Substitutions in a minibinder against PCC1

The target is the EKC/KEOPS complex subunit PCC1 from Pichia.

Target sequence: MPFPVSVQVNIPFGSIEQARIARDALRPDPVLKSDQSSLEYSVQDSQLNISVRGVDDRIVRVSVNNVLENLKTIIECFEVFSQSG

Starting binder: SEEAIENLEIIYTLTRDRDNGESITLILKVKGYRQTASLEISGDVEFTDDVEELFDKFISFHKTSVRVAIRMLLQ

Every structure and outcome here reflects a computational prediction of the interface, with nothing measured at the bench.

Weaker or stronger: the starting binder with L39M/F58R?

Result: Much weaker, by prediction. In the starting design, our current lead, Leu39 on the third strand rests against target Val7 and Val9, and Phe58 on the second helix meets target Val9, Ile11 and Leu68. The mutant cannot be placed reliably. Burying arginine's charge in this greasy patch is a plausible cause, though methionine may contribute.

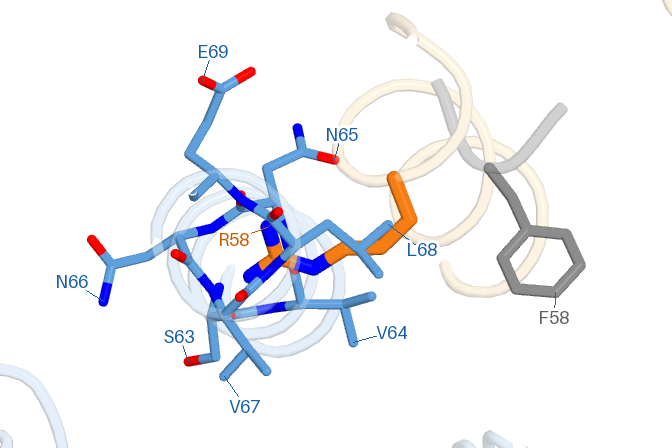
F58R overlaid on the lead's pose near target residues Ser63 through Glu69, with the old side chain gray, the new one orange and the target blue. In every panel, a dashed line is a polar contact in that particular model; a bond that most other predictions lack is treated as absent in the text.

Does S38K/S42T reduce the binder's affinity for the target?

Result: No, predicted affinity stays about the same, and the lead is kept. Before and after, binder positions 38 and 42 form backbone hydrogen bonds with target Asn10 and Ser6, respectively. Strands pair through their main chains, which probably explains why these side chains are tolerated.

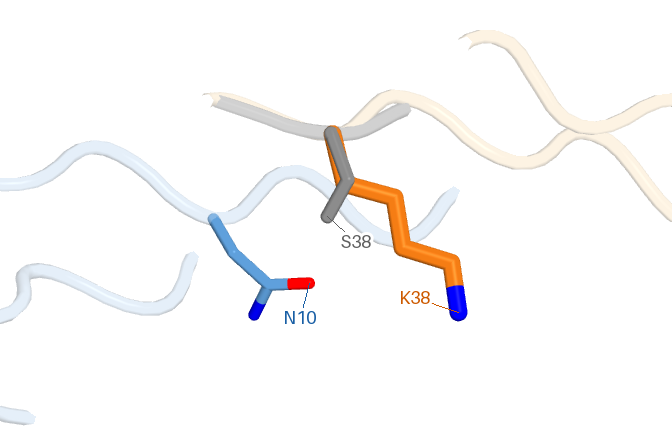
S38K beside target Asn10.

How would L39I/F61W change the interaction with the target?

Result: It is predicted to weaken it. Binder Ile39 still meets target Val7 and Val9, and Trp61 occupies Phe61's site among target Ile11, Leu68, Leu71, Lys72 and Ile75. However, binder Gln75 loses its hydrogen bond to target Ser82, and binder Asp50 nears the similarly charged target Asp57. The altered shapes may nudge the helix out of position.

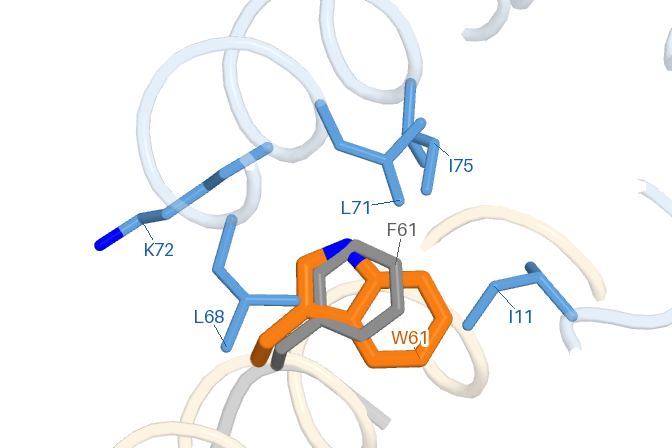
F61W among target Ile11, Leu68, Leu71, Lys72 and Ile75.

Does L39Y/E40L make this a better binder?

Result: No, a far worse one in the prediction. The lead's Leu39 contacts target Val7 and Val9 while its Glu40 pairs backbones with target Gln8. No dependable complex emerges for the mutant. Tyrosine may be too bulky beside the paired strands, but its effect is not isolated.

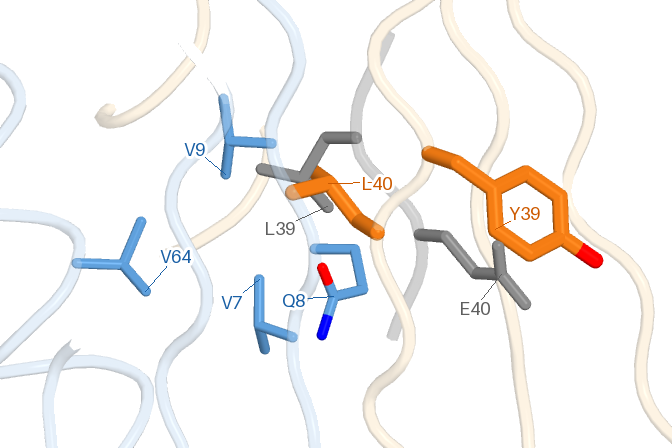
L39Y/E40L overlaid on the lead's pose, with target Val7, Gln8, Val9 and Val64.

What would you expect if Q35I/F58Y were applied to the binder?

Result: Expect much weaker binding. The lead's loop residue Gln35 lies against target Pro12, and its Phe58 sits in the hydrophobic center. The mutant's placement is uncertain. Tyrosine adds only a hydroxyl, but burying one without a partner is costly, and the loop change could also matter.

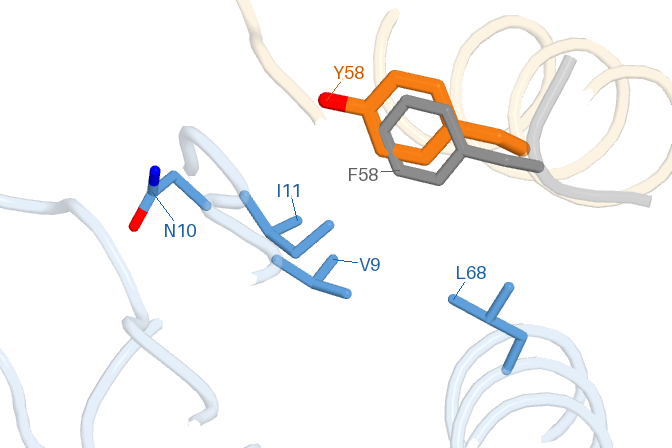
F58Y with target Val9, Asn10, Ile11 and Leu68.

Weaker or stronger: the binder with L39D/D44M?

Result: Far weaker, as modelled, with no trustworthy arrangement of the pair. Binder Asp44 only grazes target Pro4 and Val5 in the lead, so suspicion falls more on Asp39, which would press a charge against the target valines that leucine covers.

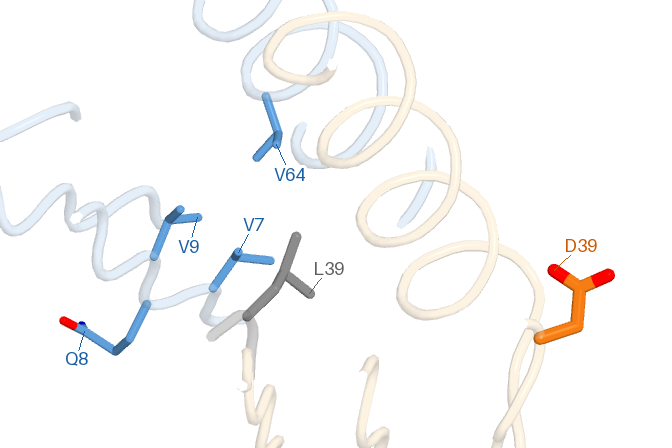
L39D overlaid on the lead's pose, with target Val7, Gln8, Val9 and Val64.

Does T36V/I41S reduce the binder's affinity?

Result: Yes, predicted affinity drops sharply. The lead's loop residue Thr36 brushes target Asn10 and Pro12, while its strand residue Ile41 packs against target Val7. The mutant finds no convincing fit, perhaps because a small, polar serine cannot replace that packing.

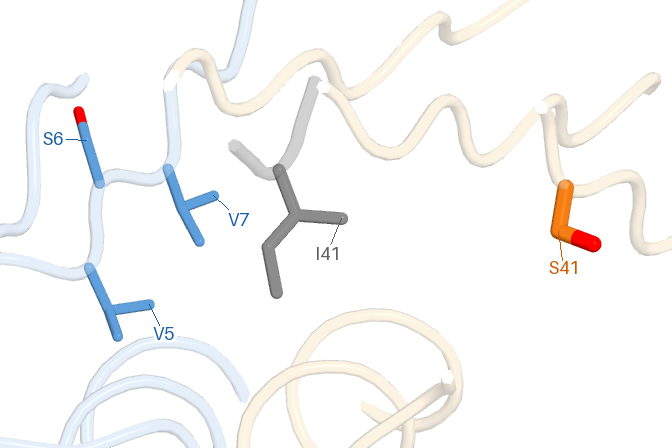
I41S overlaid on the lead's pose, with target Val5, Ser6 and Val7.

How would I41Y/F61W change the interaction?

Result: It would likely weaken it greatly. Binder Tyr41 keeps target Val7 and also reaches Val5 and Asp57, but binder Trp61 has no lasting contact where phenylalanine was well enclosed. Tryptophan does occupy that site in L39I/F61W, so enlarging both 41 and 61 may force a different docking.

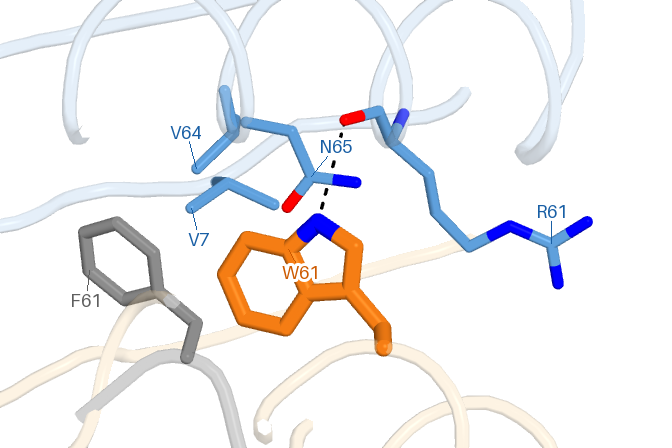
F61W with the lead overlaid on the mutant's pose, showing target Val7, Arg61, Val64 and Asn65.

Does V51W/L54S make this a better binder?

Result: No, it is predicted to be much worse, and its position on the target is unresolved. On the lead's second helix, Val51 skims target Arg61 and Leu54 leans on target Val64. Serine would give up hydrophobic contact, while tryptophan might crowd the neighboring turn.

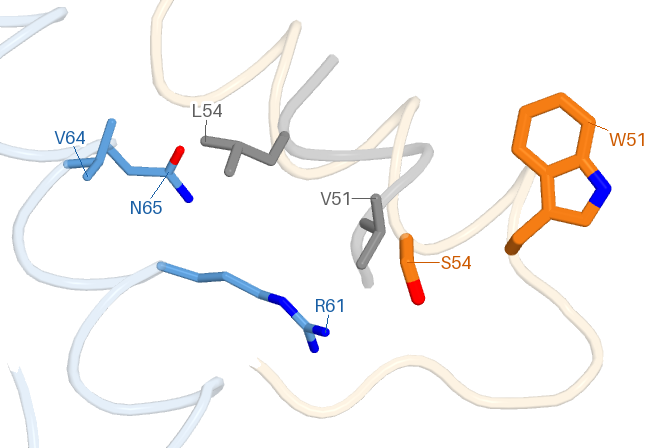
V51W/L54S overlaid on the lead's pose, with target Arg61, Val64 and Asn65.

What would you expect from L39Y/M72L?

Result: Expect far weaker binding. The lead's Met72 reaches from late in the helix to target Phe78 and Ser82, which a branched leucine might do less well. Still, both mutants with binder Tyr39 lack a reliable fit, suggesting limited room against target Val7 and Val9.

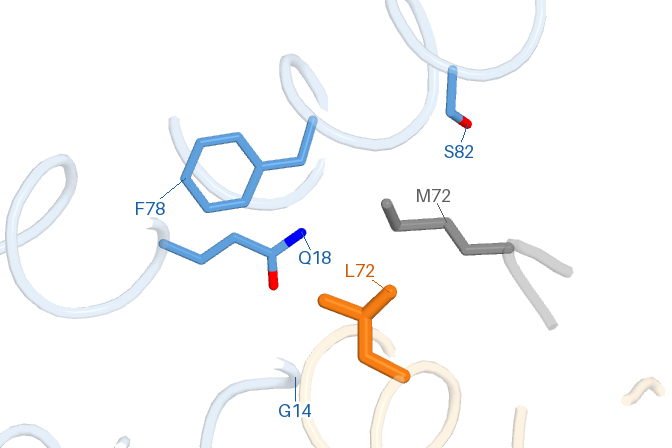
M72L overlaid on the lead's pose, with target Gly14, Gln18, Phe78 and Ser82.

Weaker or stronger: the binder with Q35R/L39E?

Result: Much weaker in the computation, which settles on no clear complex. Arginine replaces the glutamine beside target Pro12, and glutamate replaces the leucine against target Val7 and Val9. As with aspartate at binder position 39, stripping water from a charge is a likely penalty.

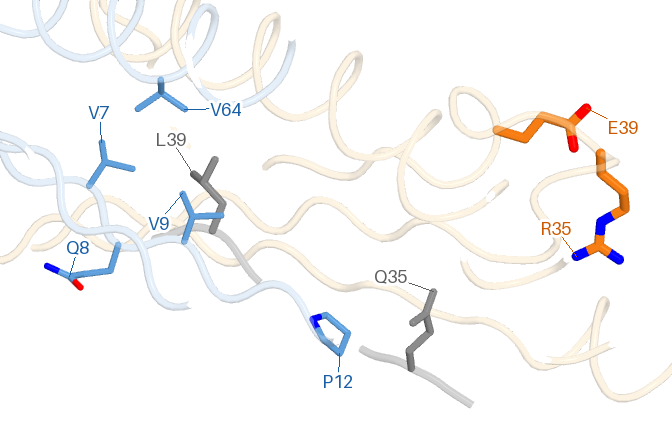
Q35R/L39E overlaid on the lead's pose, with target Val7, Gln8, Val9, Pro12 and Val64.

Does Q35Y/K57W reduce the binder's affinity?

Result: Yes, the predicted loss is large. The lead's Gln35 touches target Pro12, and its helical Lys57 just reaches target Asn65. Rigid rings may suit these edges less than flexible polar chains, but without a credible mutant complex, contacts cannot settle the cause.

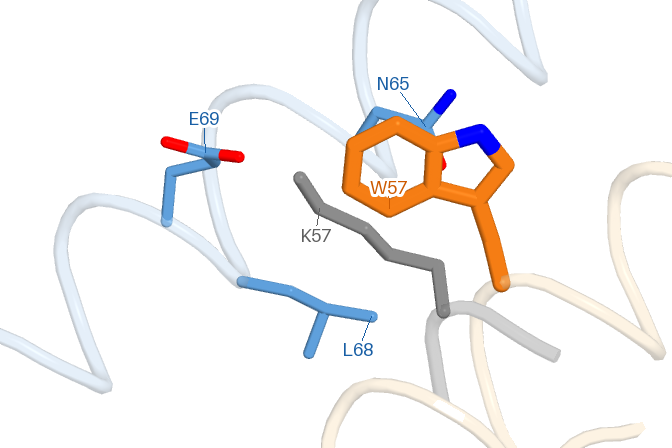
K57W near target Asn65, Leu68 and Glu69.

How would V51D/Q75N change the interaction?

Result: It is expected to weaken it severely. Binder Asp51 turns a glancing contact with target Arg61 into a salt bridge, and binder His62 gains target Pro12. Yet the binder's shorter Asn75 loses glutamine's hydrogen bond to target Ser82 and its contact with Gln83. That loss, or repulsion between binder Asp50 and Asp51, may outweigh the gains.

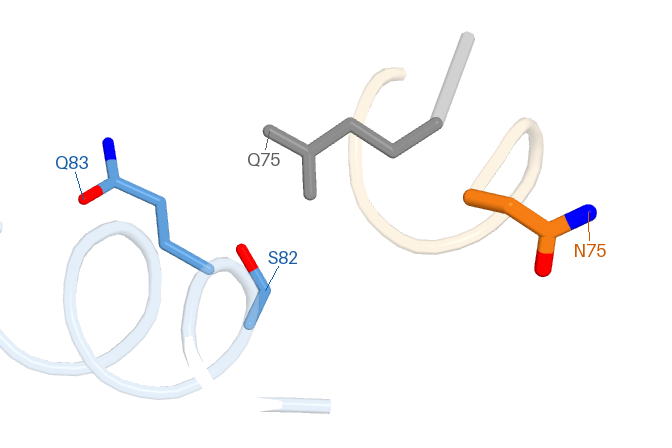
Q75N with target Ser82 and Gln83.

Does T64L/R67K make this a better binder?

Result: Yes, by prediction, and it becomes the current lead. Binder Leu64 lies against target Lys72 as threonine did, perhaps matching the lysine's hydrocarbon stem better. Position 67, on the same binder helix, has no persistent target contact either way. Binder Gln35 gains a hydrogen bond to the target's Phe13 backbone, while binder His62 and Gln75 gain packing against target Pro12 and Ser82, respectively. Neither substitution can be credited alone.

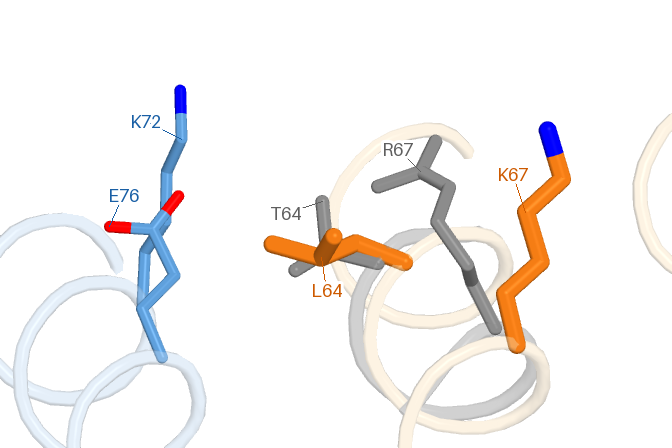
T64L/R67K with target Lys72 and Glu76.

What would you expect if L26P/S38N were added to this lead?

Result: Expect much weaker binding. Binder Asn38 keeps the backbone pairing with target Asn10, and binder position 26 remains off the interface, though proline could distort its strand, the second. Binder Ile41 and Asp44 gain contacts with target Val5 and Pro4, but binder Asp50 approaches target Asp57's like charge. Binder Gln35, Phe58 and His62 also let go of target Phe13, Leu68 and Pro12, respectively.

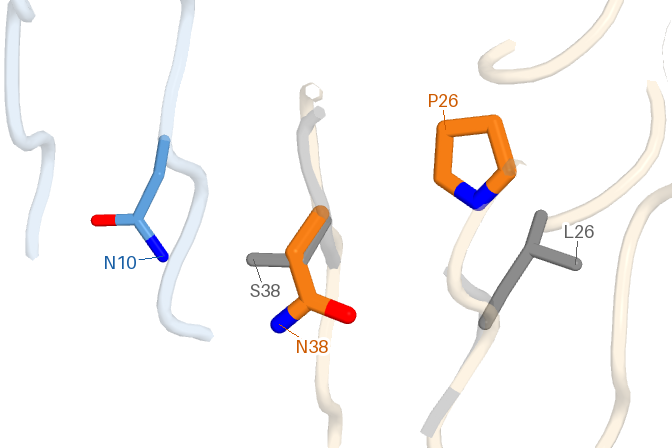
L26P/S38N with target Asn10.

Weaker or stronger: the binder with E40K/K63E?

Result: Stronger, as predicted, so both substitutions join T64L/R67K in the current lead. Binder Lys40 preserves the backbone pairing with target Gln8, and the binder's helical position 63 stays out of regular contact. Binder Thr36 gains a backbone hydrogen bond with target Asn10, and binder Arg71 packs against target Glu79, while the binder's recently acquired Gln35 bond and His62 contact disappear. The charge reversals seem to act indirectly, since their own contacts do not explain the gain.

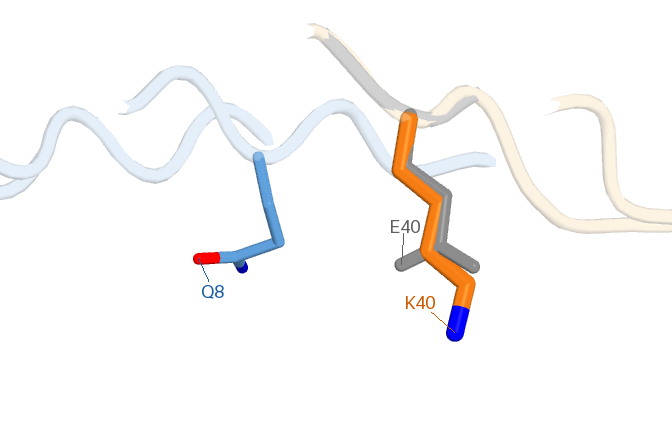
E40K beside target Gln8.

Does Q35I/S38N reduce this lead's affinity?

Result: Yes, computed affinity falls steeply, and the docking becomes uncertain. The lead's Gln35 meets target Pro12, and its Ser38 pairs with target Asn10. Both substitutions appear in earlier unfavorable mutants, so either could be unsettling this junction of loop and strand.

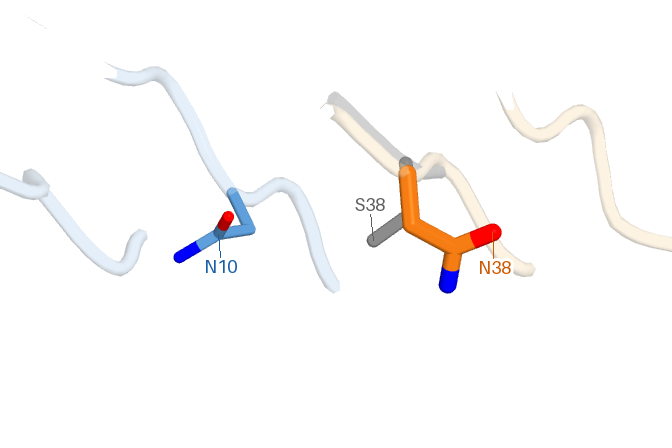
S38N beside target Asn10.

How would S38N/S65A change the interaction?

Result: It would weaken it greatly, the prediction says. Binder position 38 still pairs with target Asn10, and binder position 65 still grazes target Ile75. However, the binder loses Thr36's bond to target Asn10, Arg71's packing against target Glu79 and Gln75's bond to target Ser82. Since lysine is tolerated at 38, asparagine's low preference for strands is a likelier explanation than its size.

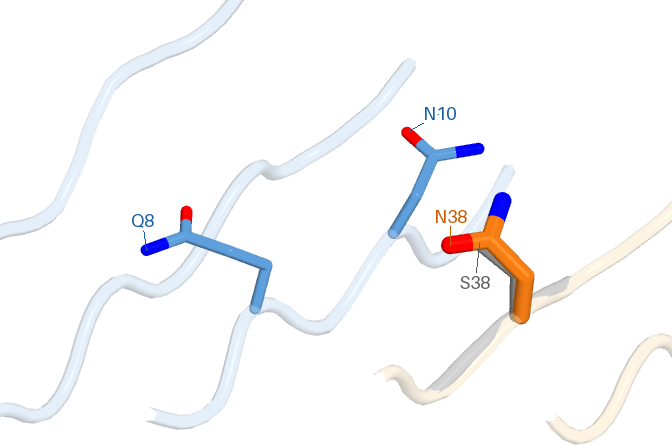
S38N with target Gln8 and Asn10.

Does F61L/S65A make this a better binder?

Result: No, a far worse one as modelled. Binder Leu61 keeps phenylalanine's neighbors, and binder Ala65 lightly touches target Ile11 and Pro12 as well as Ile75. Binder Leu54 trades target Arg61 for Asn65, and binder Lys57 gains target Asn65 and a salt bridge to Glu69, but binder Met72 leaves target Phe78 and Glu79. Smaller side chains may let the helix tilt. Both mutants containing S65A fare badly, so F61L cannot take all the blame.

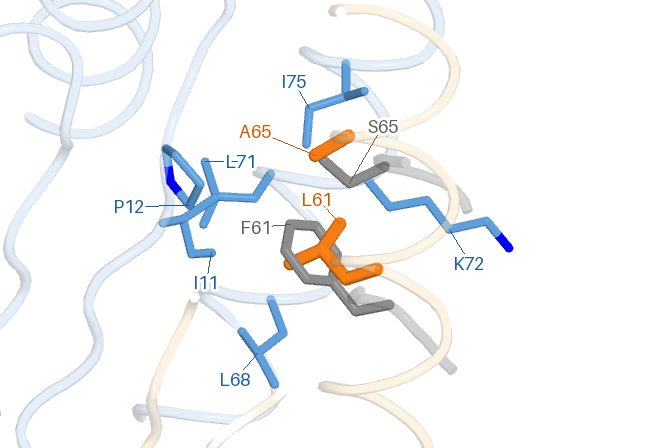
F61L/S65A among target Ile11, Pro12, Leu68, Leu71, Lys72 and Ile75.

The best design overall carries E40K/K63E/T64L/R67K. It has a confidently modelled interface and is predicted to bind far better than the starting binder.

Final sequence: SEEAIENLEIIYTLTRDRDNGESITLILKVKGYRQTASLKISGDVEFTDDVEELFDKFISFHELSVKVAIRMLLQ

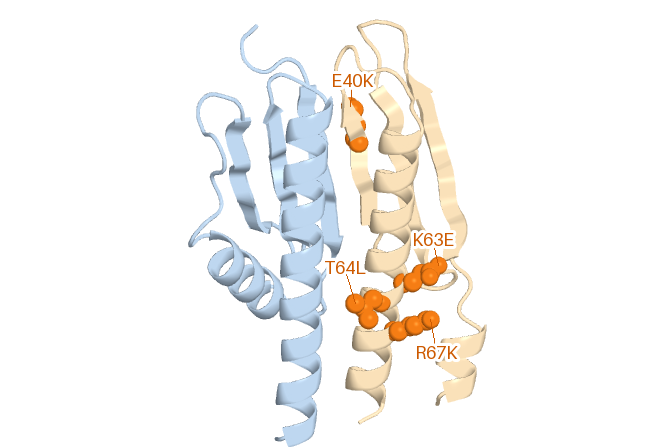
The whole final complex, with the target pale blue, the binder pale orange and the side chains that differ from the start as orange spheres.

What does this target want from a binder? The predictions favor a strand whose positions 38, 40 and 42 pair backbones with target Asn10, Gln8 and Ser6. Side chains there have some freedom, with lysine accepted at 38 and 40 and threonine at 42. Between them, binder Leu39 and Ile41 supply medium-sized hydrophobic groups for the target strand's valines.

Along the binder's helix, the favored core is Leu54, Phe58 and Phe61, extended by Val68 and Met72 toward target Ile75 and Phe78. Polar contacts flank it: binder Asp50 and Arg71 form salt bridges with target Arg61 and Glu79, and binder Gln75 is long enough to reach target Ser82.

The predictions disfavor binders with charges or tyrosine at 39 or 58, serine at 41 or 54, a resized Phe61, a replaced Gln35, asparagine at 38 or proline within a strand, although each was tried only alongside another substitution. They favor preserving the hydrophobic center and adjusting its rim and nearby surface, as with Leu64 paired with Lys67 and Lys40 paired with Glu63.